Target, an acyl carrier protein from Bacteroidota: MDTNTEFNEKIAKVLSAILGREVHADSLNDDTDLIDGVGLNSLDFLQFILKLENEFDVEIDIEKLELRYFKKMRDLKSFIAEAQGTAL

Starting design, a nanobody: QVQLQESGGGLVQAGGSLRLSCAASGSSDSLNIDGWYRQAPGKQRELLASILFGDRIKYADSVKDRFTISRDNAKNTVYLQINSLKPEDTAVYYCNSADWNIYRGRIDYWGQGTQVTVSS

Predicted starting complex, target first:
Amino acid sequence: MDTNTEFNEKIAKVLSAILGREVHADSLNDDTDLIDGVGLNSLDFLQFILKLENEFDVEIDIEKLELRYFKKMRDLKSFIAEAQGTAL
Amino acid sequence: QVQLQESGGGLVQAGGSLRLSCAASGSSDSLNIDGWYRQAPGKQRELLASILFGDRIKYADSVKDRFTISRDNAKNTVYLQINSLKPEDTAVYYCNSADWNIYRGRIDYWGQGTQVTVSS
Repeated sequence: MDTNTEFNEKIAKVLSAILGREVHADSLNDDTDLIDGVGLNSLDFLQFILKLENEFDVEIDIEKLELRYFKKMRDLKSFIAEAQGTAL
Repeated sequence: QVQLQESGGGLVQAGGSLRLSCAASGSSDSLNIDGWYRQAPGKQRELLASILFGDRIKYADSVKDRFTISRDNAKNTVYLQINSLKPEDTAVYYCNSADWNIYRGRIDYWGQGTQVTVSS
């Protein structure tokens, strides 16, 4: 199963585009904090959401967003999987 | 501080149309999310339509193809055109202006609501 590797590659791609610096997929894991660890900020946050929608081909429900989804990568994975209609 | 005022509600027969307006005023017009919601008696408030960055539009499936959201930046006003109305559309309609802060989460401003009543 390469689903976790594929997920991290997509997230790294989106983060790199948003932050204007290279983020490597192998620096990401289930405990990664996207805010304090990676540096996602308020100015980039909603653009990050839009790029996630494009990268994962999903509609993200802005009303269901919670900060905790960005403090741990495993929670972001679960949120995106729910948007894809995939139970984890 | 953002203040929102809805208008355009009222009584309409089934099959009819209304145009709801949401005029914004206050110290900030740079919020990134515009939305229209409704709440019928005894039900939870539901999202109908949103605009992200004045560009990305989403609709709830229940109103897709009948409702249209738009924004006039010059007037700082968000509209909701509601067509082919059904009695089940009867509710108080609220506009929303919102943004995200990565430490405080979602920040919302709401209007007072405008009643839409659809008679059969």

Residues are numbered sequentially along each chain, without an antibody numbering scheme. None of these binders has been made or tested; all structures and outcomes are computed.

The site combines helix and loop surfaces. The target's F45, L46 and L50 form a hydrophobic patch, with I35, L65 and L67 extending it and the acidic E53 and E63 nearby. The starting binder's CDR1 and CDR2 meet the helix carrying L46, CDR3 lies against the stretch from N41 to L46 and the segment from L65 to L67, and the framework reaches E63.

## Round 1: G105->S

Swapping in G105->S is predicted to leave a weaker binder. G105, in CDR3, only grazes the target's L67, and the serine variant has no reliable pose. Glycine may allow a backbone turn or close approach that a side chain hinders.

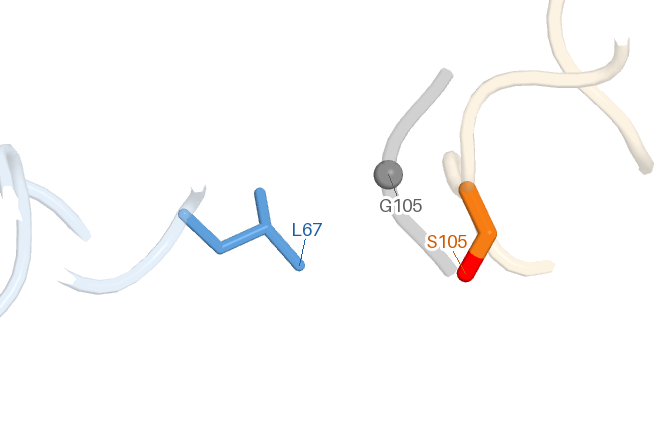
G105->S, laid onto the earlier design's pose near L67, with the old side chain gray, the new one orange and target residues blue. The close-ups each come from a single predicted structure, whose polar contacts are dashed; the text goes by what most predictions agree on, which may be fewer bonds.

## Round 2: R56->I

The R56->I edit compromises predicted affinity. In CDR2, R56 rests on the target's L50 and forms a salt bridge with its E53. Isoleucine could offer hydrophobic contact but cannot pair with an acid, which may be why no convincing complex emerges.

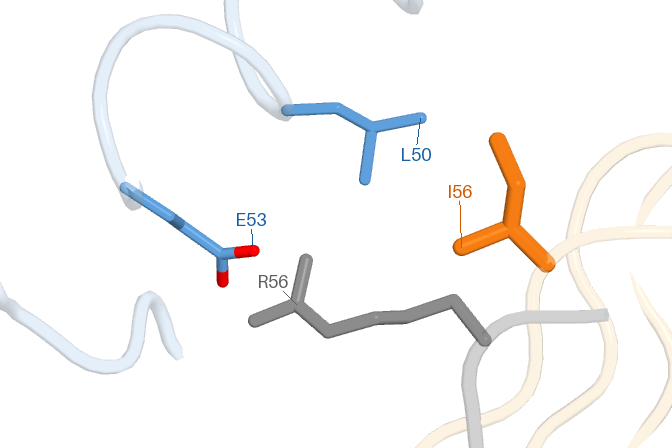
R56->I beside target residues L50 and E53.

## Round 3: R56->K

The R56->K variant roughly keeps its predicted affinity. Lysine preserves both the packing on the target's L50 and the salt bridge to E53, although the binder's L52 loses contact with the target's L46. A long, positive side chain appears sufficient here. With no clear gain, the working design retains arginine.

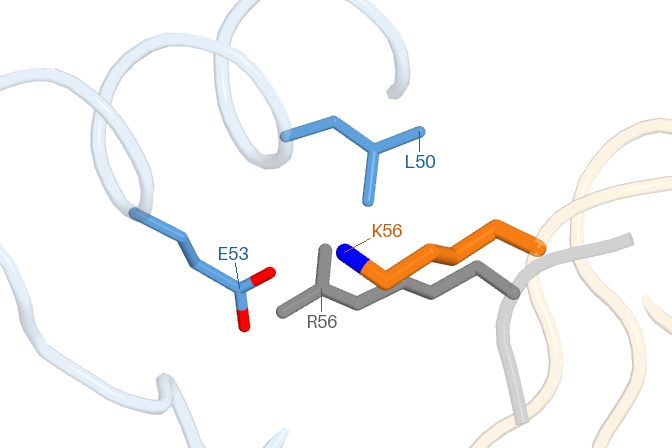
R56->K beside target residues L50 and E53.

## Round 4: I33->D

The I33->D variant is expected to bind less tightly than the working design. I33, in CDR1, packs against the target's L46, whereas the aspartate variant cannot be placed with confidence. Burying a charge against leucine probably costs hydration without supplying a partner.

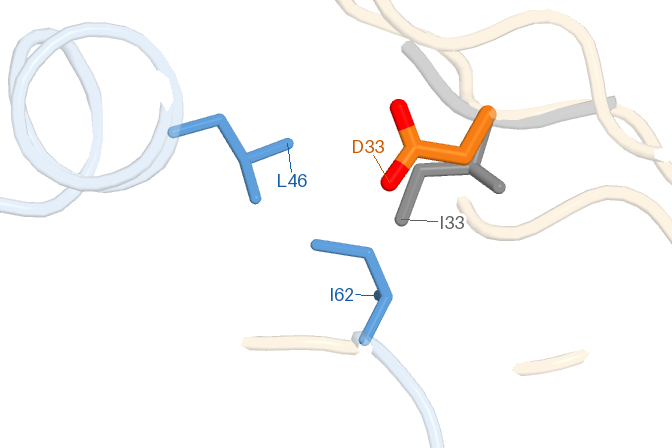
I33->D, laid onto the earlier design's pose near target residues L46 and I62.

## Round 5: F53->S

F53->S is modelled as affinity-lowering. The ring of F53, in CDR2, covers the target's L46, Q47 and L50. Serine is too small and polar to replace that surface, a likely reason the variant finds no dependable pose.

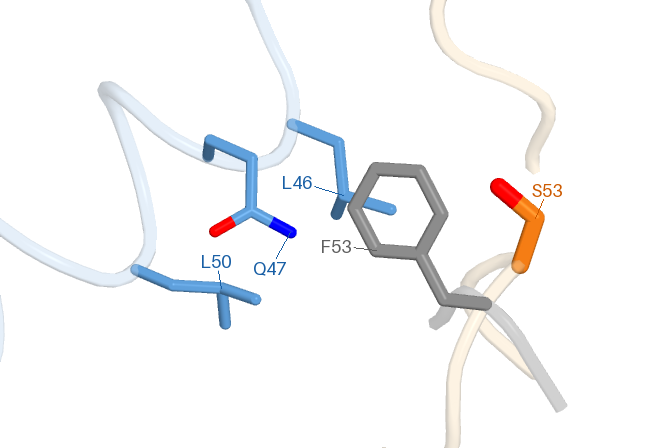
F53->S with target residues L46, Q47 and L50.

## Round 6: N101->S

Introducing N101->S should, by prediction, weaken binding. N101 makes only glancing contact with the target's S42 and L67, yet the variant's placement is uncertain. Those contacts do not explain the loss; asparagine may help shape CDR3.

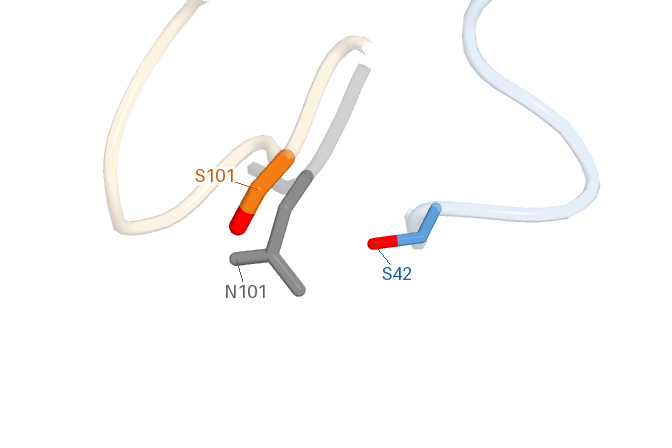
N101->S near the target's S42.

## Round 7: K58->I

The K58->I edit reduces computed affinity. K58, in CDR2, forms a salt bridge with the target's E53 and a hydrogen bond to the backbone of its I60. An isoleucine side chain can do neither, which plausibly accounts for the lack of a settled pose.

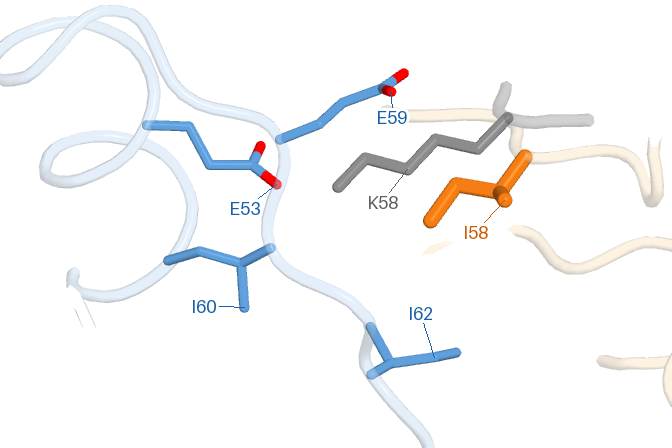
K58->I among target residues E53, E59, I60 and I62.

## Round 8: R56->F

The R56->F variant loses predicted affinity, and no trustworthy pose results. Phenylalanine might cover the target's L50 as arginine does, but it gives up the salt bridge to E53. Hydrophobic bulk seems a poor exchange for charge.

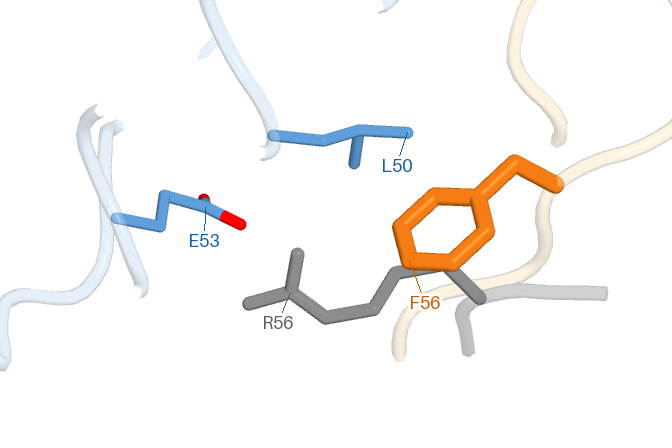
R56->F beside target residues L50 and E53.

## Round 9: G105->L

With G105->L, the binder is expected to hold the target less tightly. Leucine could in principle build on glycine's faint contact with the target's L67, but the complex is no longer well defined. Since serine also fares worse, the position probably needs glycine's flexibility or small size.

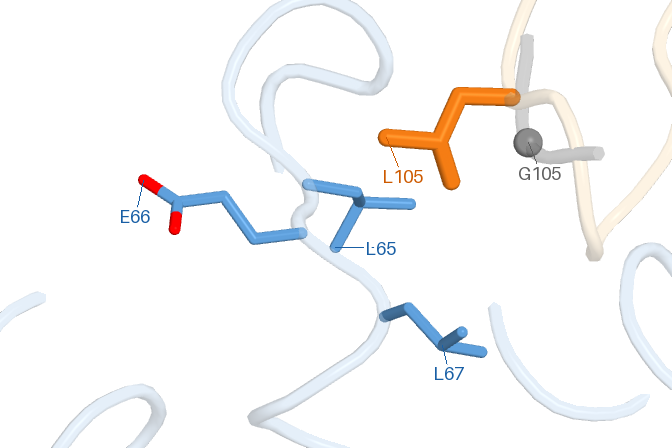
G105->L near target residues L65, E66 and L67.

## Round 10: D99->N

D99->N is predicted to be affinity-lowering. D99, in CDR3, scarcely meets the target's L46, and the similarly sized asparagine yields no reliable pose. The interface offers no clear explanation, though the charge may support the loop's own structure.

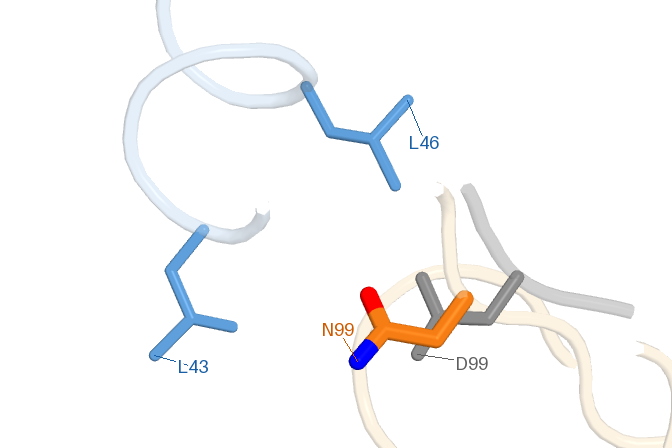
D99->N near target residues L43 and L46.

## Round 11: W100->N

Swapping in W100->N leaves a binder modelled as weaker. W100, in CDR3, spans the target's F45, L46, L65, E66 and L67. A small amide cannot fill the indole's space, and losing that broad packing probably explains why the variant has no clear docking position.

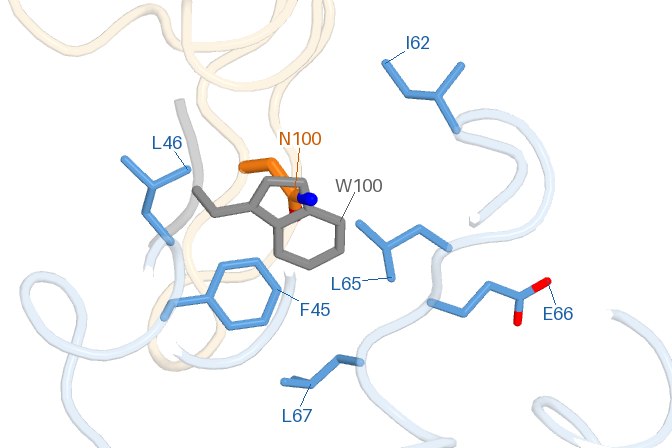
W100->N among target residues F45, L46, I62, L65, E66 and L67.

## Round 12: I102->F

The I102->F edit compromises predicted affinity. I102, in CDR3, nestles against the target's I35, N41, S42 and F45, while its backbone hydrogen-bonds to S42. The phenylalanine variant gives no credible pose, suggesting that the ring is too bulky for this niche.

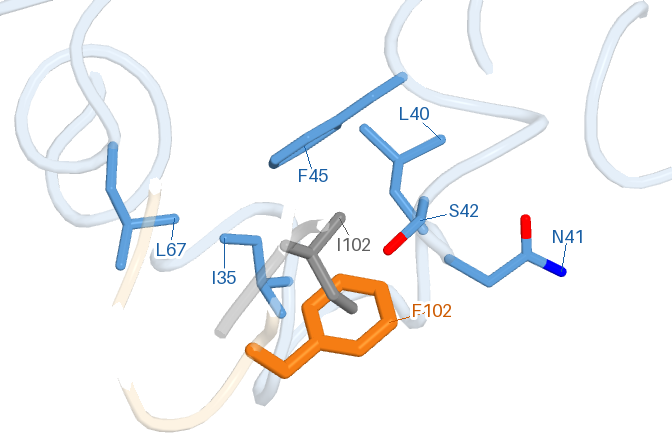
I102->F among target residues I35, L40, N41, S42, F45 and L67.

## Round 13: R56->Y

The R56->Y variant loses computed affinity and lacks a dependable pose. Tyrosine can donate a hydrogen bond, but cannot reproduce arginine's salt bridge to the target's E53. Of the replacements tried here, only lysine holds level, pointing to positive charge as the requirement.

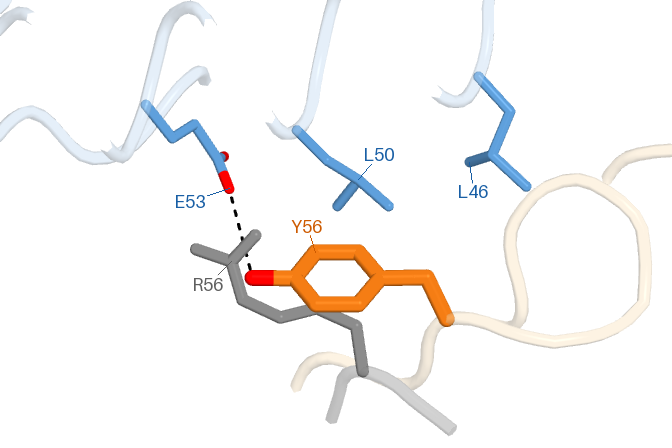
R56->Y beside target residues L46, L50 and E53.

## Round 14: N32->P

The N32->P variant is predicted to bind more tightly and becomes the working design. Like asparagine, proline packs on the target's L46, but it presents a nonpolar ring and may stiffen CDR1. Elsewhere, the binder's R56 gains a hydrogen bond to the target's I60 backbone, while the binder's Y37 stops packing on the target's E63.

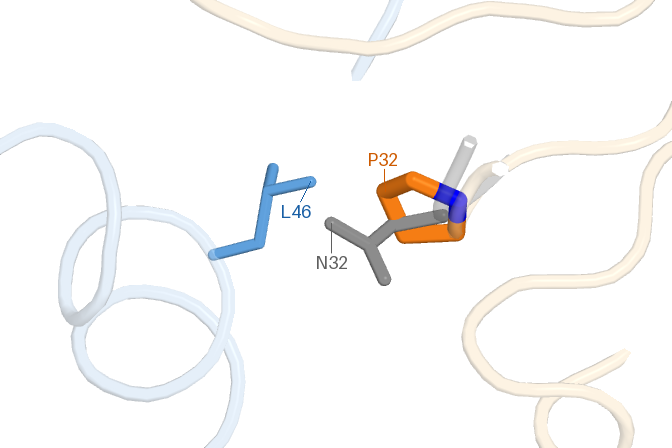
N32->P against the target's L46.

## Round 15: I102->L

I102->L, made with P32 in place, is modelled as affinity-lowering. Isoleucine's fit against the target's I35, N41, S42 and F45 gives way to an uncertain pose. Leucine has the same volume but branches farther from the backbone, so shape appears to matter.

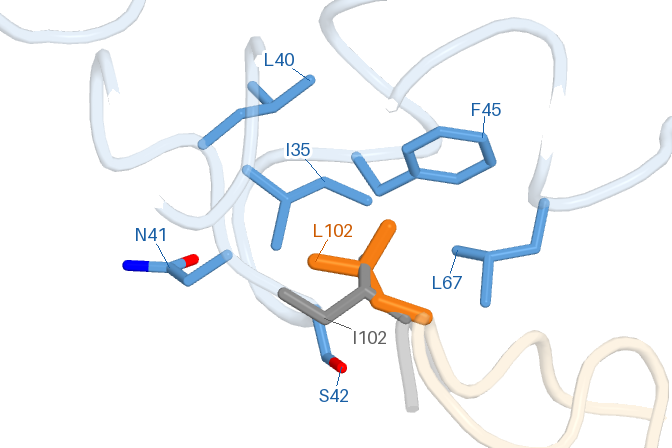
I102->L among target residues I35, L40, N41, S42, F45 and L67.

## Round 16: S30->V

Introducing S30->V is expected to leave a weaker binder. S30 has no lasting contact with the target, so lost interactions cannot explain the variant's unresolved pose. Valine may disturb the conformation of CDR1.

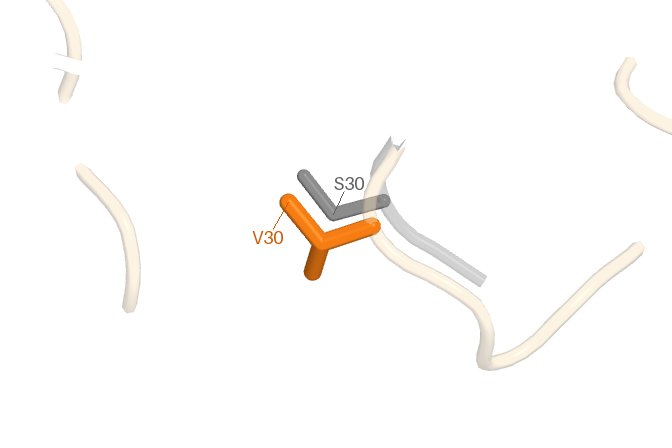
S30->V, with no target residue close enough to be drawn.

## Round 17: I102->V

The I102->V edit greatly boosts predicted affinity and joins P32 in the working design. Valine keeps the packing on the target's I35, N41, S42 and F45, and the backbone hydrogen bond to S42. The binder's Y103 gains packing on the target's D36, while the binder's K58 loses a salt bridge it had in the preceding model, to the target's D61.

Valine shares isoleucine's branching next to the backbone but is a carbon smaller. Given the results with leucine and phenylalanine, a compact side chain of this shape may let CDR3 seat better.

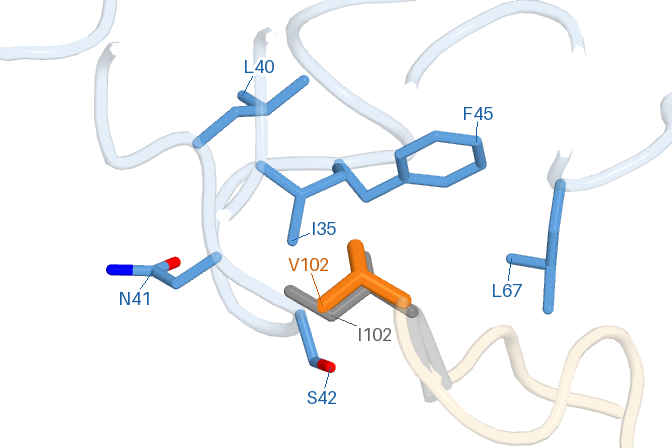
I102->V among target residues I35, L40, N41, S42, F45 and L67.

## Round 18: F53->H

The F53->H variant loses a large amount of predicted affinity and is not carried forward. Histidine still meets the target's L50 but no longer packs on L46 or Q47, and the binder's W100 loses contact with the target's E66. As with serine, a smaller, more polar residue seems unable to cover this patch.

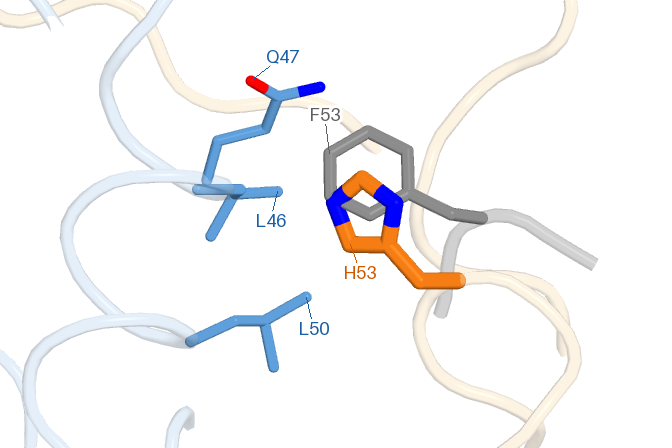
F53->H with target residues L46, Q47 and L50.

## What the target wants

The best design carries N32->P and I102->V. It is predicted to bind far better than the start, with moderate confidence in the modelled interface.

Final design: QVQLQESGGGLVQAGGSLRLSCAASGSSDSLPIDGWYRQAPGKQRELLASILFGDRIKYADSVKDRFTISRDNAKNTVYLQINSLKPEDTAVYYCNSADWNVYRGRIDYWGQGTQVTVSS

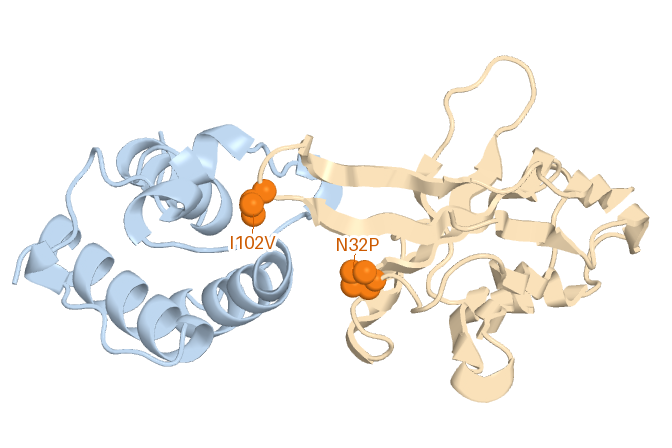
The whole final complex, with the target pale blue, the binder pale orange and side chains that differ from the start as orange spheres.

The predictions favor nonpolar cover over the target's F45, L46 and L50, supplied by the binder's P32, I33, L52, F53 and W100. Binder positions 53 and 100 suit large aromatics, and position 102 suits compact, beta-branched valine, with its backbone bonded to the target's S42.

Around that patch, the models favor positive charge facing acids. Binder position 56 takes arginine or lysine to pair with the target's E53. The binder's K58 changes partners between models and pairs with the target's E59 in the final one. There, the binder's Y103 also hydrogen-bonds to the target's D36, and its Y37 and R106 engage the target's E63, though these three positions go unedited.

The predictions disfavor uncharged replacements at binder positions 56 and 58, small or polar ones at 33, 53 and 100, and leucine or phenylalanine at 102. They also favor keeping the binder's S30, D99, N101 and G105, where every edit tried lowers predicted affinity despite little or no contact with the target.